Q: The target is a SmpA / OmlA family protein from Acidobacteriota, possibly a single domain of it: MFRLRELIVAGCLVPALFGFPVTARAQSQAQSQNAVSGERQTDEPVLREYRGIKIGMTLDEVHQKLGDPKEKSDRLDIYTFSDSETAQIYYDESKKVMAIAVIYTGRDNNAPTAKAVLGTDVQPRPDGSAYLMIRYPKAGYWVSYSRTAGEEPIVTVTMQRMVP

The starting minibinder is: MAKINLIDIGFDTLQVAFVLDEDGDLTATLFDGDNEILSFSRSKKGSFFSPIPSKKTVSRIEFSYAGKTVDVDVRPQEIENLLIELSR

A: All the structures and binding outcomes here are computed predictions, not measurements.

Q: Imagine a variant that differs from the starting design only by S to E at position 47. How would its affinity compare?

A: Its predicted affinity is lower. The binder's S47, on strand 5, rests against the target's T105, while the glutamate variant has no reliable placement. A longer, charged side chain may fit poorly there.

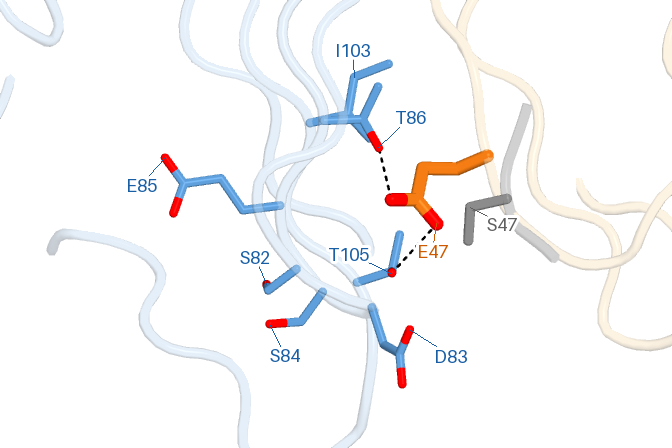
S to E at position 47 near the target's I103 and T105, with the old side chain gray, the new one orange and target residues blue. In every panel, a dashed line is a polar contact in that particular model; the description keeps to bonds found in a majority of the models.

Q: Does F to D at position 49 gain or lose affinity?

A: It loses predicted affinity. The binder's F49, also on strand 5, makes a backbone hydrogen bond to the target's Q88 and lies against Q88, A101 and I103. With aspartate, the binding mode becomes uncertain. A small charged group probably cannot replace a ring covering that largely nonpolar patch.

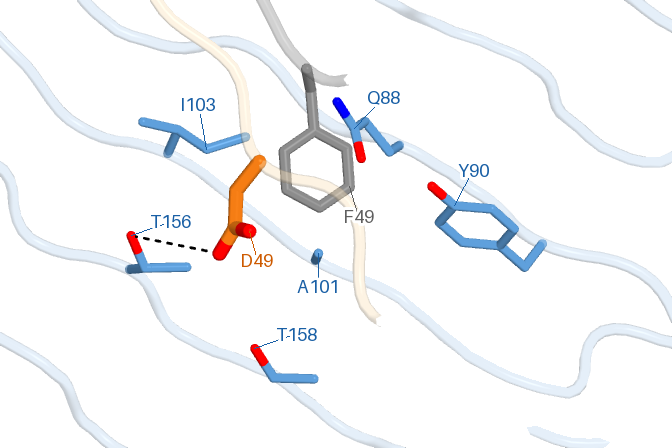
F to D at position 49, with the target's Q88, A101 and I103.

Q: Is the binder improved by N to R at position 81?

A: It appears not; predicted binding worsens. The binder's N81, on strand 8, hydrogen bonds to the target's S146 and to the backbone of A130 and R147. The arginine variant finds no convincing position. Asparagine's compact amide both donates and accepts hydrogen bonds, which a long, charged donor is unlikely to reproduce.

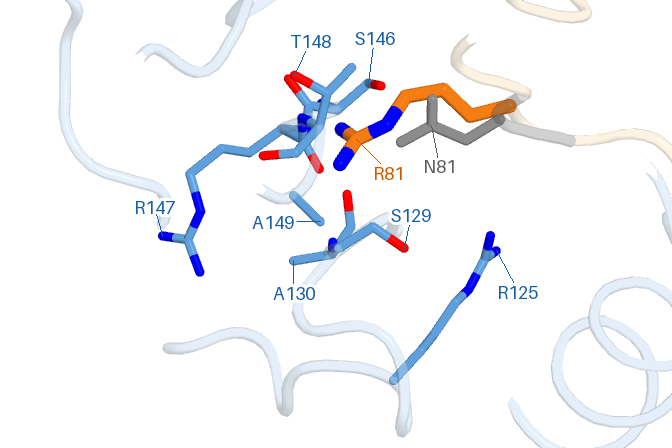
N to R at position 81, overlaid on the earlier pose, with the target's A130, S146 and R147.

Q: What happens if we go with E to D at position 80?

A: Predicted binding gets weaker. The binder's E80, in a loop, forms a salt bridge with the target's R125 and leans on Y131. Aspartate keeps the charge, yet the complex cannot be modelled with confidence, suggesting that glutamate's extra reach matters.

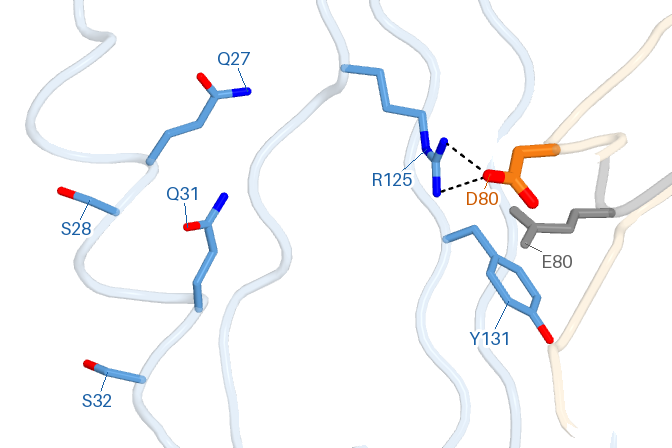
E to D at position 80, with the target's R125 and Y131.

Q: I need a binder at least as good as the running best. Does I to T at position 7 clear that bar?

A: No, it is predicted to fall short, so the starting design remains the running best. The binder's I7, on strand 1, nestles against the target's Y131, S146 and T156. With threonine, no dependable arrangement emerges, perhaps because it offers less nonpolar surface to bury.

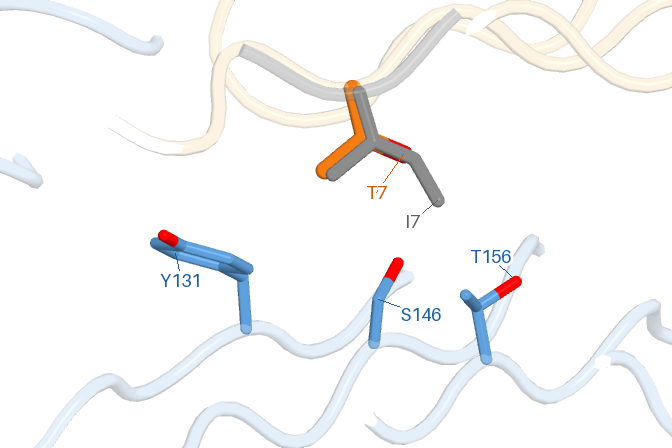
I to T at position 7, overlaid on the earlier pose, with the target's Y131, S146 and T156.

Q: Suppose the only change is F to A at position 48. How does affinity compare with the running best?

A: Predicted affinity is far higher, and this becomes the running best. The binder's F48, on strand 5, only grazes the target's I103, and alanine only grazes Q88 and I103. However, the binder shifts, bringing its I9 against the target's M133 and its P53 against the target's Y90. Removing the bulky ring may let it settle more closely.

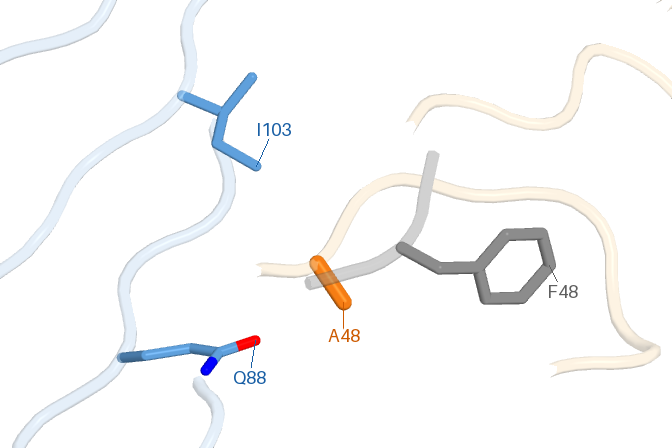
F to A at position 48, with the target's Q88 and I103.

Q: Does S to D at position 87 gain or lose affinity?

A: It loses a great deal of predicted affinity. The binder's S87, in a loop near the chain's end, has no lasting contact with the target, and the aspartate variant cannot be placed reliably. The contacts do not explain this loss.

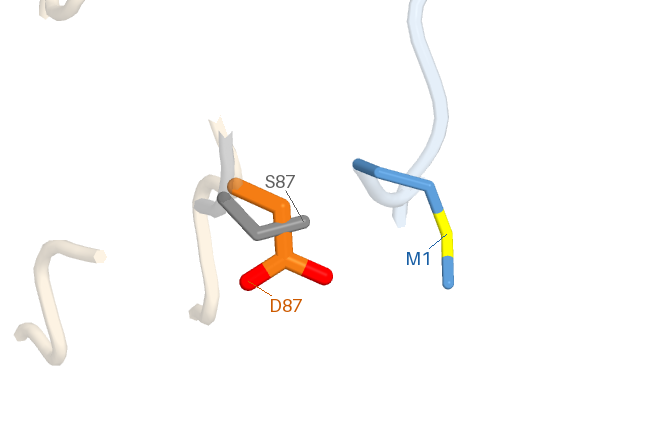
S to D at position 87, overlaid on the earlier pose, with the target's M1.

Q: Does I to Q at position 9 improve the binder?

A: It appears so in the predictions, and the change is carried forward alongside A48. The binder's I9, on strand 1, sits against the target's Y131, M133 and W142. With the binder somewhat repositioned, glutamine stays against W142 and hydrogen bonds to Y131 and S144. It plausibly suits a spot where polar groups lie among aromatic rings.

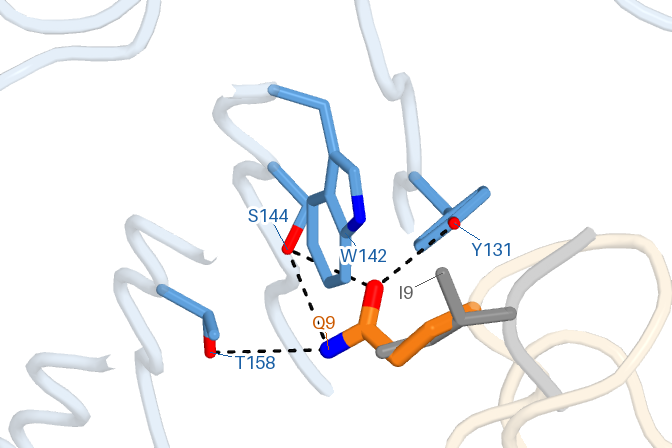
I to Q at position 9, with the old binder overlaid on the new pose and the target's Y131, W142 and S144.

Q: What happens to binding with F to I at position 40?

A: It is predicted to get much weaker. The binder's F40, on strand 4, makes no consistent target contact, yet the isoleucine variant has no trustworthy binding mode. The ring might support the binder's own fold, but the interface offers no explanation.

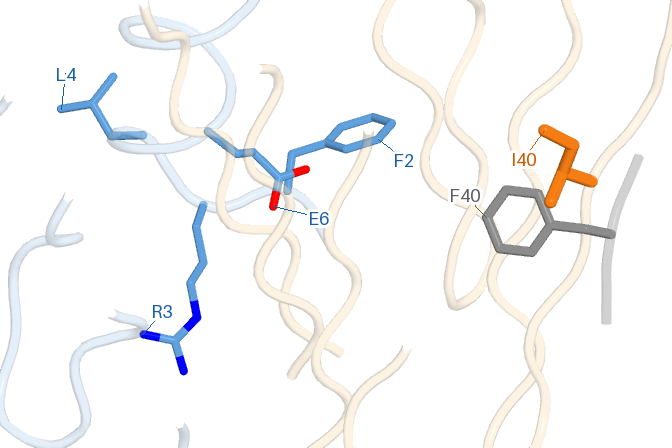
F to I at position 40, with the target's F2, R3, L4 and E6.

Q: Is the variant with L to K at position 82 at least as good as the running best?

A: No, it is predicted to fall far short. The binder's L82, on strand 8, does not steadily engage the target, and lysine leaves the docking uncertain. The cause may be indirect: a charge here could disturb the strand that presents the binder's N81 and L83 to the target.

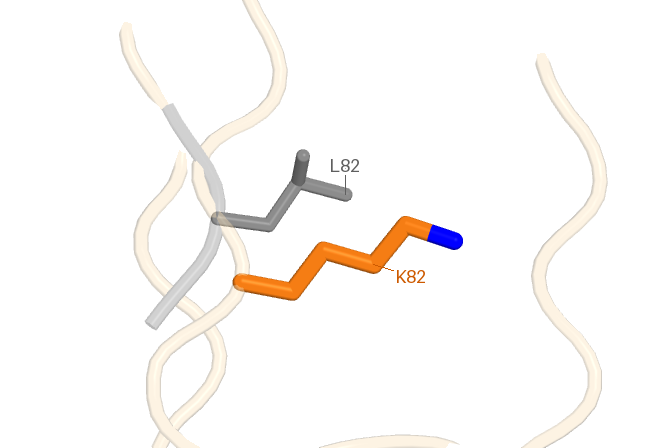
L to K at position 82, with no target residue near enough to be drawn.

Q: Picture the running best with P to V at position 51. How would its affinity compare?

A: Its predicted affinity is far lower. The binder's P51, in a loop, just brushes the target's Y90. Valine brushes Q88 and Y90, but the binder adopts a different pose. Such light contacts explain little, though proline's rigidity may hold the loop in a useful shape.

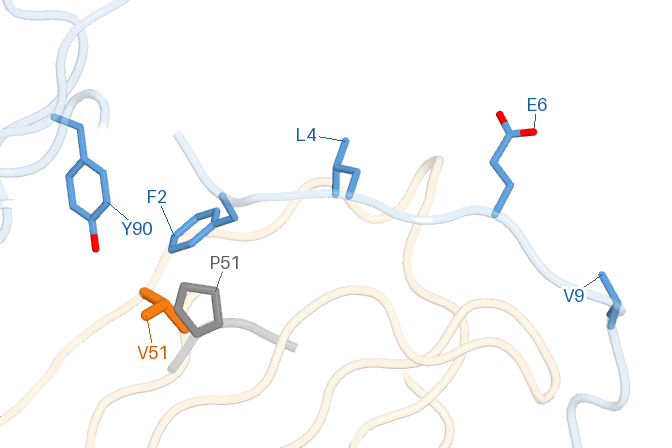
P to V at position 51, with nearby target residues including Y90.

Q: Does a variant with F to E at position 11 and I to F at position 52 gain or lose affinity?

A: It gains predicted affinity, and both changes join the running best. Both lie in binder loops. F11 hardly reaches the target's R135, whereas glutamate forms a salt bridge with it and rests against R135 and W142. I52 has no stable contact, whereas phenylalanine meets the target's Y90.

As the pose adjusts, the binder's T13 gains a hydrogen bond to the target's Q160, and its I7 loses contact with the target's S146. Charge pairing and aromatic contact could each help, but neither change is tested alone.

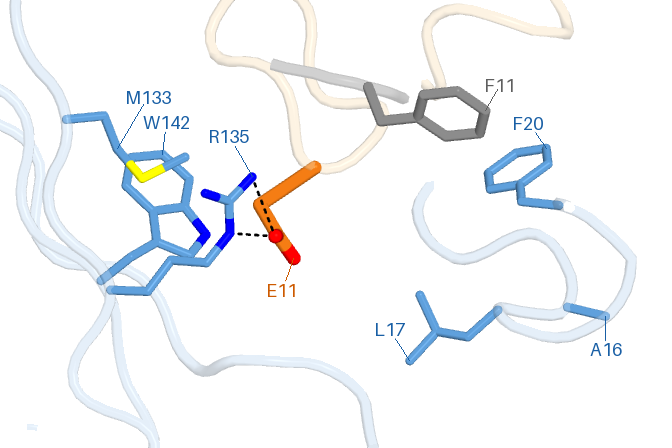
F to E at position 11, with the target's M133, R135 and W142.

Q: Is the binder improved by E to R at position 80?

A: It appears not; predicted binding worsens. The salt bridge to the target's R125 disappears, and arginine finds no steady partner. The binder shifts, its K3 pairing with the target's E152 and its A17 meeting I103. Meanwhile, its Q9 loses the target's W142 and S144, and its E11 no longer nestles against R135. Together with the aspartate result, this suggests position 80 needs both negative charge and reach.

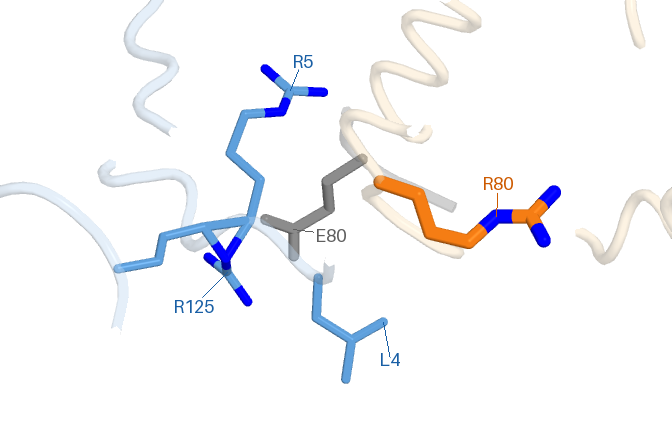
E to R at position 80, with the target's L4, R5 and R125.

Q: What if we go with I to S at position 7 and Q to M at position 15?

A: Predicted binding gets much weaker. The binder's I7 lies against the target's Y131 and T156, and its Q15, on strand 2, hydrogen bonds to the target's T158. The variant has no credible placement. Serine gives up nonpolar bulk, as threonine does, and methionine lacks glutamine's amide, but their effects cannot be separated.

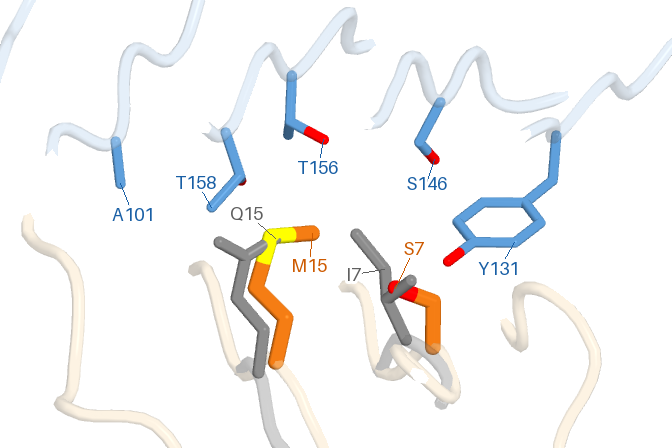
I to S at position 7 and Q to M at position 15, overlaid on the earlier pose, with the target's Y131, T156 and T158.

Q: With E11 and F52 now in place, does F to I at position 40 at least match the running best?

A: No, it is predicted to fall short. The binder shifts, but neither side chain holds a contact with the target. The effect again seems indirect, and the contacts leave it unexplained.

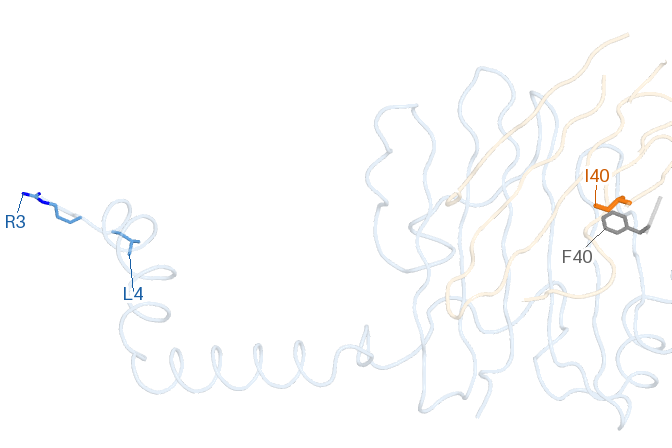
F to I at position 40, with the target's R3 and L4.

Q: Which design is best overall?

A: The one combining F to A at position 48, I to Q at 9, F to E at 11 and I to F at 52. It has a confidently modelled interface and is predicted to bind far better than the start.

Its sequence is: MAKINLIDQGEDTLQVAFVLDEDGDLTATLFDGDNEILSFSRSKKGSAFSPFPSKKTVSRIEFSYAGKTVDVDVRPQEIENLLIELSR

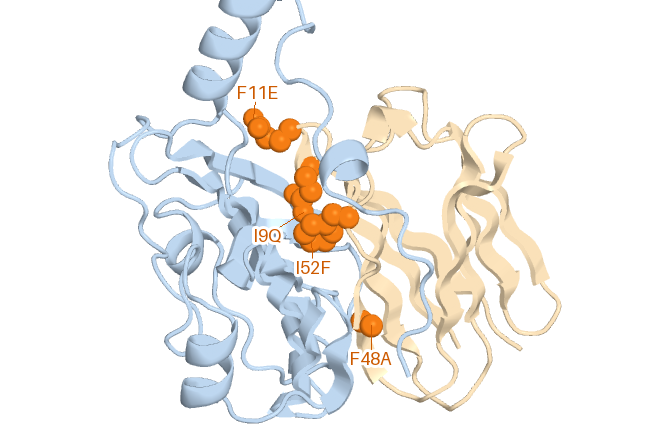
The final complex, with the target pale blue, the binder pale orange and the changed side chains as orange spheres.

Q: What does this target want from a binder?

A: The predictions favor nonpolar cover for its exposed strands: an aromatic ring at binder position 49 over the target's A101 and I103, and isoleucine at 7 against Y131 and T156. Backbone hydrogen bonds from binder positions 49 and 50 to the target's Q88 and Y90 secure one edge, with small side chains favored at 47 and 48.

They also favor well-placed polar groups: glutamine at binder position 9 for the target's Y131 and S144, asparagine at 81 for S146 and the nearby backbone, and glutamate at 80 for R125. Glutamate at 11 facing the target's R135 and phenylalanine at 52 facing Y90 are supported as a pair. The binder's T13, Q15 and R42 add polar links to the target's Q160, T158 and E71, though none is tested alone.

The predictions disfavor acidic residues at binder positions 47 and 49, small polar ones at 7, arginine at 81, and shortening or reversing the charged side chain at 80. They also favor keeping the binder's F40, P51, L82 and S87, where the replacements tried lower predicted binding even though these residues have little or no contact with the target.